# Designing a minibinder for a Bacteroidota metal-binding protein

The target is a metal-binding protein from Bacteroidota.

Target sequence: MKKYSLLIILVFIFSCKESVDKKKDIVYLSPDCGCCHDWISHMESNDFVLEKNMDANMYDIKINAGLPIDLASCHTALIKGYFIEGHVPAQDVKRLLKEAPDGIIGLTVPGMPAGINVPGMEVNNEKANFDVFAIDSNGKSSVWAHYE

Starting binder: QELEIAKKEITDDKIRVIVKAEKEEESEGYLNKEYENVLELIKELLKEKKKIKLFLFGRKDMLGLEIYPDGTVKPIFSDSKAFEELINKIKKLN

Predicted starting complex, target first:
């Protein structure tokens, strides 16, 4: 009985490890970030499944993802191998996944613009004027989408 | 709390500073709320009369600020009341 229990545990450990590494979409956030949870809800309403991690080093997550720190926001998601920084609308993430453009490693909405068109930051009665930026592997930004 | 300046760039029109708020003993990974060393840093940077973009990183939390030569302070991250006292103190440095 003890031999078979050890073998079962080892097989299970290898299987879980591989599955988790290949299927995990994750969002890194500070525990105190209320608007981050609202953005996560927006994404989940648009068919994304995100695992929350509130115990990671936020600086290391952003640097290791290749984010230019000047373009940082409150939370960082890793979705299908891309970084998604801040309050990026779900439609722009869906377009990224569909187009899969060469050399793009992630999207960012820097800071925290507020407006009725900002998912998770709909705290004003007006539309925000903001850009979603695409980031290449050299850390150069380009406009992915513009909102006004 | 001891400050580690991870990056400091000064150009003709702006200053960018990235600070890791490391300490010998963990405060559960959150930024220390006393801020005296941060205020001293900002006071020195304000002498340059340039826009300052400041990022403060604890292990588990972070704060981003834009500080203008006229003393205006704009959070890069909309924050709760947790940083209101720091922001008010920065506004008084000018």
């Amino acid at each position: 009985m003890k031999k078979y229990s050890l073998l079962i545990i080892l097989v299970f450990i290898f299987s879980c490890k591989e599955s988790v590494d290949k299927k995990k979409d994750i969002v890194y956030l500070s525990p105190d970030c209320g608007c981050c949870h609202d953005w996560i809800s927006h994404m989940e309403s648009n068919d994304f499944v995100l695992e929350k991690n509130m115990d990671a080093n936020m600086y290391d997550i952003k640097i290791n993802a290749g984010l230019p720190i000047d373009l940082a926001s409150c939370h960082t998601a890793l979705i299908k191998g891309y970084f998604i920084e801040g309050h990026v609308p779900a439609q722009d993430v869906k377009r990224l996944l569909k187009e899969a453009p060469d050399g793009i490693i992630g999207l960012t909405v820097p800071g925290m613009p507020a407006g009725i068109n900002v998912p998770g930051m709909e705290v004003n009665n007006e539309k925000a004027n903001f850009d979603v930026f695409a980031i290449d592997s050299n850390g150069k930004s380009s406009v992915w989408a513009h909102y006004e | 709390q001891e400050l580690e300046i991870a990056k400091k760039e000064i150009t003709d029109d702006k200053i960018r500073v990235i600070v890791k708020a490391e300490k010998e003993e963990e405060s559960e990974g959150y930024l220390n709320k006393e801020y005296e060393n941060v205020l001293e840093l900002i006071k020195e940077l304000l002498k340059e009369k340039k826009k300052i973009k400041l990022f403060l990183f604890g292990r588990k939390d972070m704060l981003g600020l834009e500080i203008y030569p006229d003393g205006t302070v704009k959070p890069i991250f909309s924050d709760s009341k947790a940083f209101e006292e720091l922001i008010n103190k920065i506004k008084k440095l000018n």

All structures and binding outcomes here come from computation, not measurement.

## The strands facing Y59 and I69

Problem: The starting binder is our reference, and its strand residue F57 rests against the target's Y59, K62 and I69. What does F to I at position 57 do?

Solution: Predicted binding is about the same. I57 touches only Y59, but the binder's M62 now reaches Y59 and I69, which may compensate.

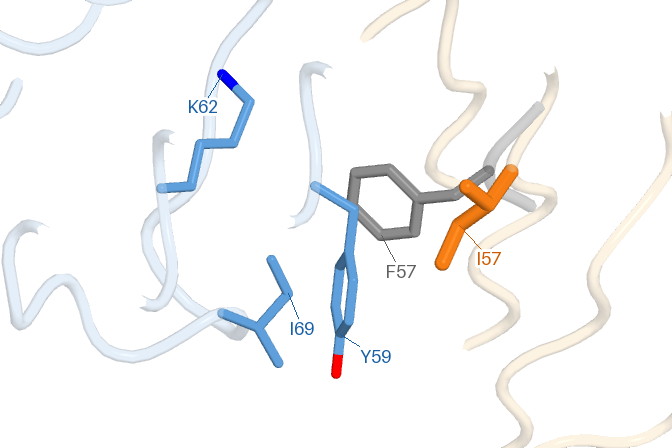
F to I at position 57, with the old side chain in gray, the new in orange, and target residues Y59, K62 and I69 in blue. Here and below, any dashes link polar atoms that lie close in one sampled model; the text counts only contacts that most of the models share.

Problem: On a neighboring strand, the binder's I18 meets the target's Y59 and I69. How does I to W at position 18 fare?

Solution: The substitution is predicted to be tolerated, without benefit. W18 keeps I69 but loses Y59, so its bulk apparently adds no useful packing.

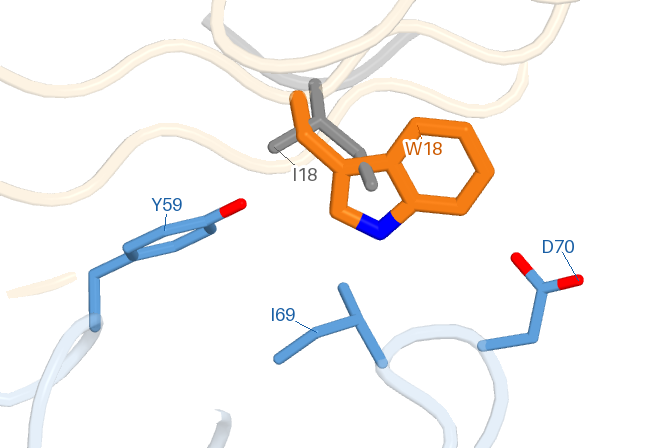
I to W at position 18, beside target residues Y59, I69 and D70.

Problem: What about F to W at position 57, replacing the ring that contacts the target's Y59, K62 and I69?

Solution: This variant is expected to be a weaker binder. No reliable bound arrangement emerges; perhaps the space fits phenylalanine or isoleucine but not a double ring.

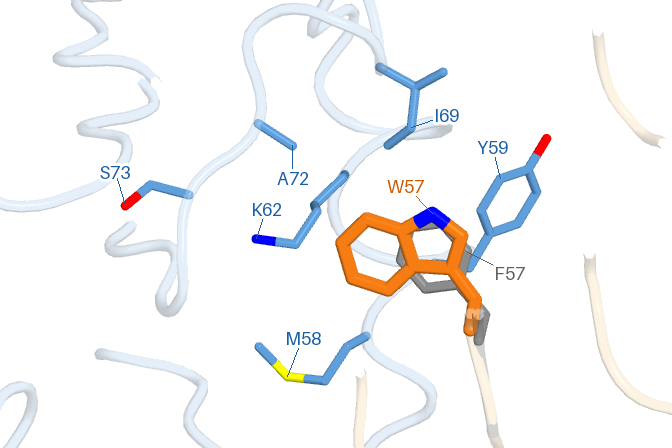
F to W at position 57, with target residues including Y59, K62 and I69.

## Around K62, C74 and Y59

Problem: The binder's strand residue M62 leans on the target's K62. What follows from M to F at position 62?

Solution: Expected affinity hardly moves. F62 spreads across the target's M58, K62, S73 and C74, yet the broader contact brings no gain.

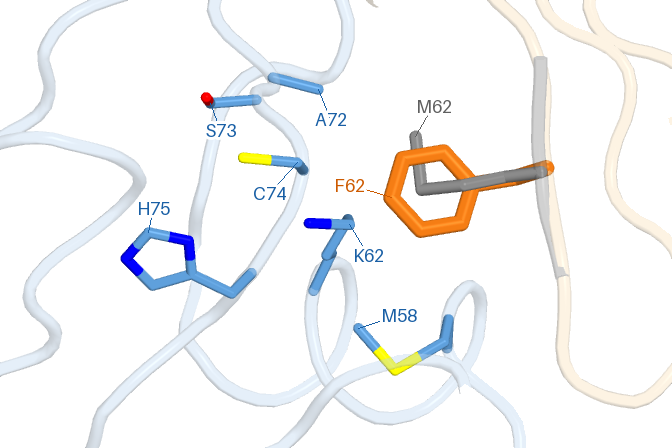
M to F at position 62, near target residues M58, K62, S73 and C74.

Problem: The binder's F77, on another strand, covers the target's A72, S73, C74 and M112. How does F to W at position 77 compare?

Solution: The calculation has no clear preference. W77 adds the target's G111, while the binder's F55 slips off I69, possibly offsetting the addition.

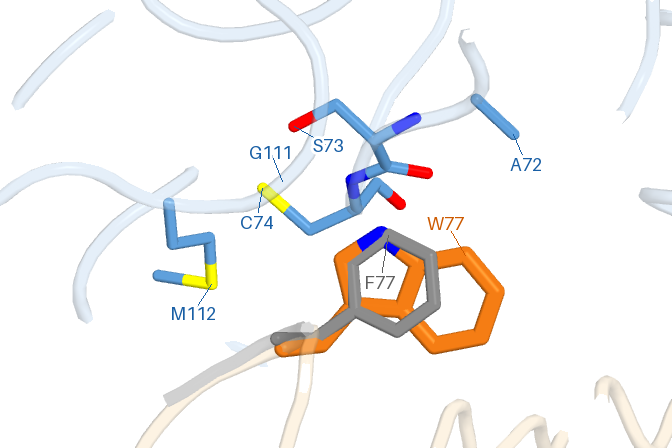
F to W at position 77, against target residues A72, S73, C74, G111 and M112.

Problem: The binder's strand residue K20 lies against the target's Y59. What happens with K to G at position 20?

Solution: Predicted binding is essentially unchanged. Glycine makes no lasting target contact, suggesting that the lysine contributes little.

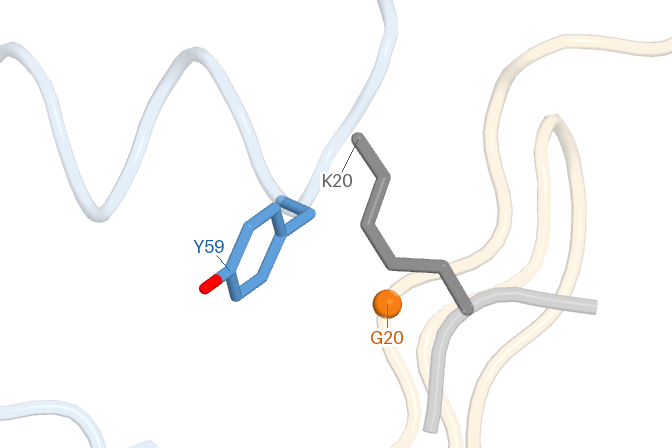
K to G at position 20, next to the target's Y59.

Problem: What does F to V at position 77 do, where the ring contacts the target's A72, S73, C74 and M112?

Solution: It is expected to enhance affinity, and this variant becomes the reference. V77 trades A72 for G111 and retains the rest, while the binder's K53 gains a hydrogen bond to the target's D70 backbone. Valine suits strands, and its compact shape may let the surfaces settle together better.

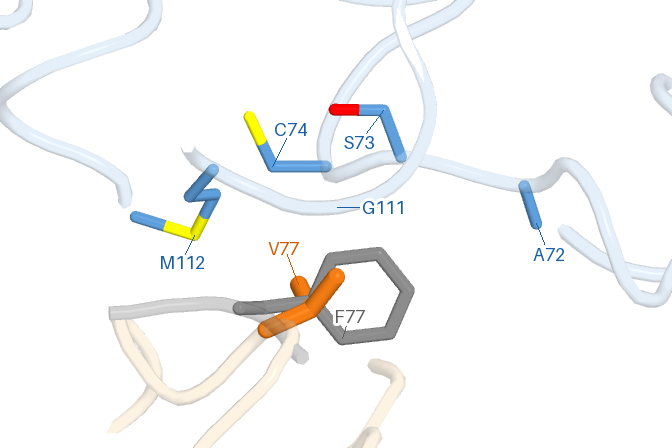
F to V at position 77, with target residues A72, S73, C74, G111 and M112.

Problem: In the new reference, the binder's M62 still touches the target's K62. How does M to E at position 62 perform?

Solution: Predicted binding is far weaker, and the complex cannot be modelled with confidence. Glutamate could in principle pair with lysine, but partly burying its charge probably costs too much.

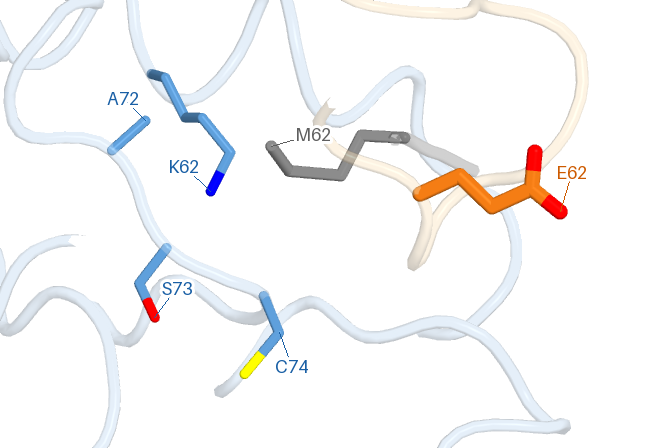
M to E at position 62, near target residues K62, A72, S73 and C74.

## D70 and the neighboring hydrophobic surface

Problem: The binder's strand residue R16 forms a salt bridge with the target's D70. What is the effect of R to H at position 16?

Solution: The calculation rates the two about equally, so arginine stays. H16 touches D70 and hydrogen-bonds to it, which seems an adequate substitute.

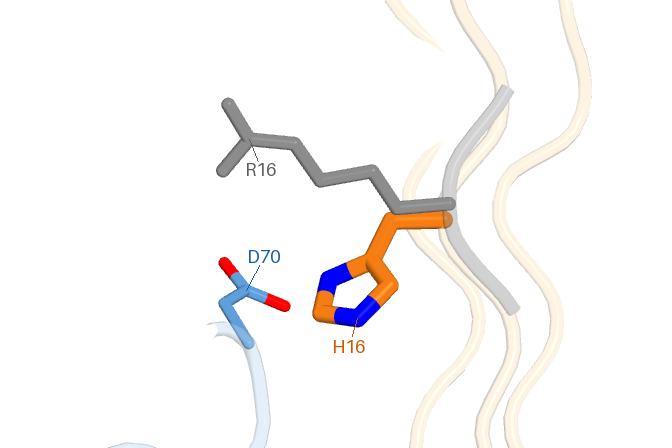
R to H at position 16, facing the target's D70.

Problem: The binder's F55, also in a strand, sits against the target's D70. What comes of F to I at position 55?

Solution: The substitution is expected to reduce affinity. I55 only grazes I69 and D70, and a new salt bridge from the binder's K7 to D70 does not make up the difference. The ring's reach likely matters.

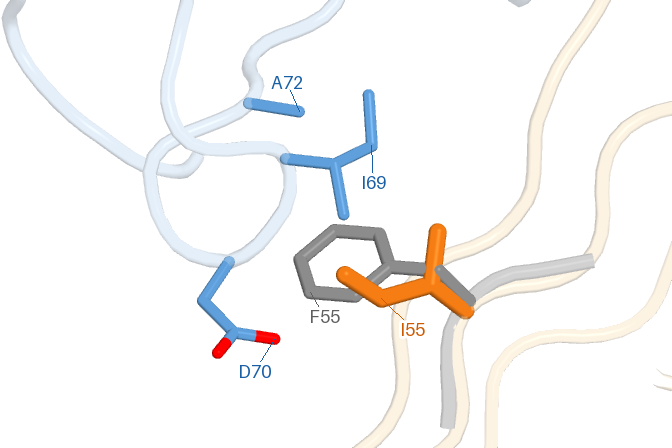
F to I at position 55, beside target residues I69, D70 and A72.

Problem: How does M to W at position 62 affect the binder, replacing the methionine that meets the target's K62?

Solution: It is predicted to be highly damaging. W62 contacts the target's M58, K62, A72, S73 and C74, but the binder's K53 loses its bond to D70, and its D79 leaves C33. Tryptophan may wedge the surfaces apart where the smaller phenylalanine did not, although that variant still had F77.

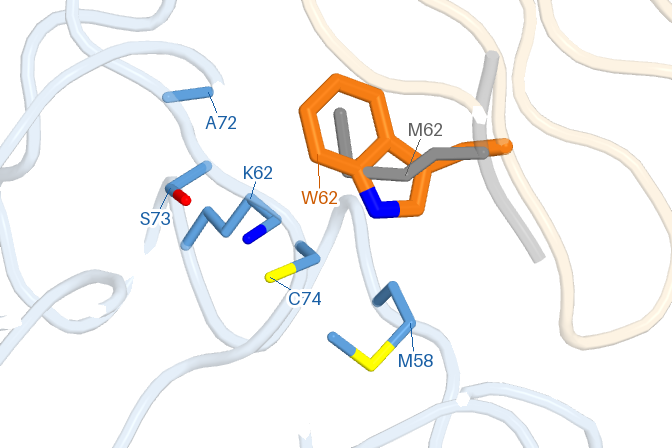
M to W at position 62, among target residues M58, K62, A72, S73 and C74.

Problem: With V77 present, the binder's F57 contacts the target's M58, Y59, K62 and I69. What does F to W at position 57 do here?

Solution: The calculation strongly disfavors it. Again there is no dependable model of the complex, consistent with a size limit.

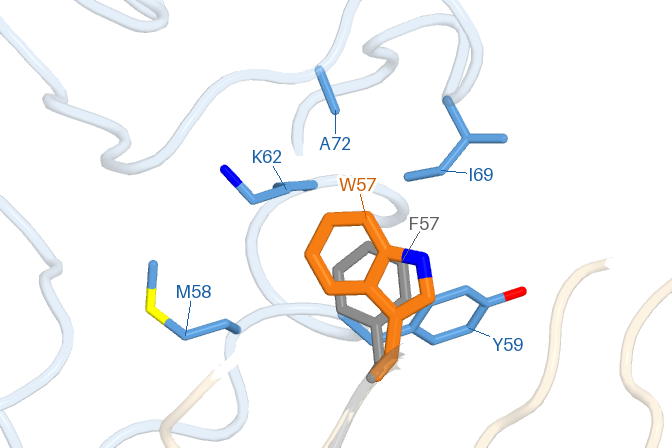
F to W at position 57, with target residues M58, Y59, K62, I69 and A72.

Problem: The binder's I18 now touches just I69 on the target. How does I to L at position 18 turn out?

Solution: This variant is expected to be a much weaker binder. L18 still meets I69, so the contacts do not explain the drop, particularly as tryptophan was tolerated in the starting binder.

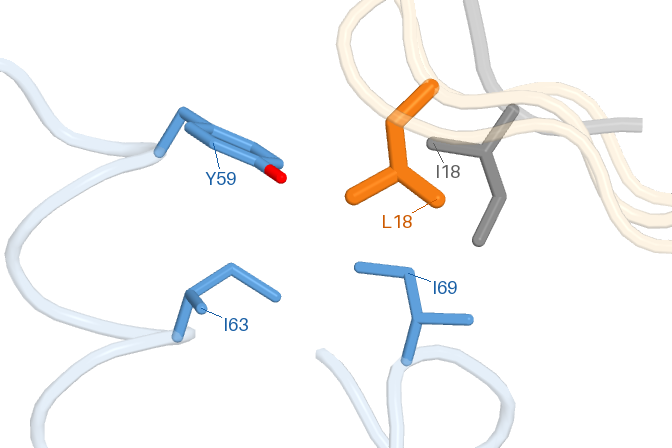
I to L at position 18, near target residues Y59, I63 and I69.

## The loops around D55 and D32

Problem: The binder's loop residue K60 touches the target's D55 and forms a salt bridge with it. What results from K to N at position 60?

Solution: Predicted binding is stronger, and the reference now carries N60 alongside V77. The asparagine contacts the target's P31 and D55 and hydrogen-bonds to the M54 backbone. A short side chain gripping the backbone may be worth more than a flexible charge pair.

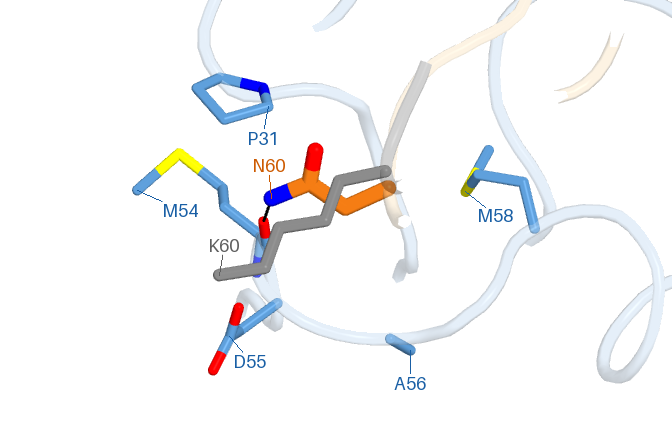
K to N at position 60, with target residues including P31, M54 and D55.

Problem: The binder's K81, in a helix, has no consistent target contact. What does K to P at position 81 change?

Solution: It is predicted to be advantageous and is kept. P81 merely brushes the target's D32. The binder's D79 gains contact with C74, while N60 leaves D55 and M62 leaves the target's K62. Proline may act indirectly, stiffening the backbone beside the D79 loop.

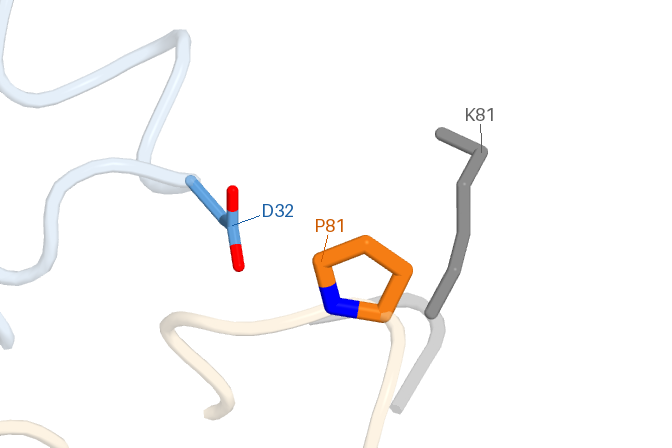
K to P at position 81, near the target's D32.

## What this target wants

The best design combines V77, N60 and P81. It is expected to be a far stronger binder than the start, and its interface is modelled with confidence.

Final binder: QELEIAKKEITDDKIRVIVKAEKEEESEGYLNKEYENVLELIKELLKEKKKIKLFLFGRNDMLGLEIYPDGTVKPIVSDSPAFEELINKIKKLN

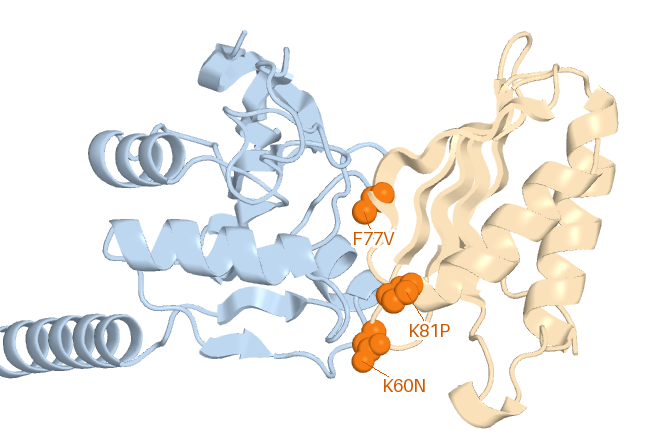
The whole final complex, with the target in pale blue, the binder in pale orange and the changed side chains as orange spheres.

The predictions favor a hydrophobic strand face over the target's M58, Y59, K62, I69 and D70, supplied by the binder's I18, F55 and F57. Position 55 prefers its aromatic ring, position 57 accepts phenylalanine or isoleucine, and position 62 methionine or phenylalanine. Position 16 can meet D70 with a salt bridge or a hydrogen bond, while the side chain at 20 appears dispensable.

Against the target's S73, C74 and M112, the calculations prefer a compact valine at binder position 77, beside the backbone hydrogen bond from I76 to M112. They also favor asparagine at 60, bonding to the target's M54 backbone, and proline at 81, near where the binder's D79 meets S30, C33 and C74.

They disfavor tryptophan at 57 or 62, glutamate at 62, isoleucine at 55 and leucine at 18. Throughout, fit seems to count for more than bulk.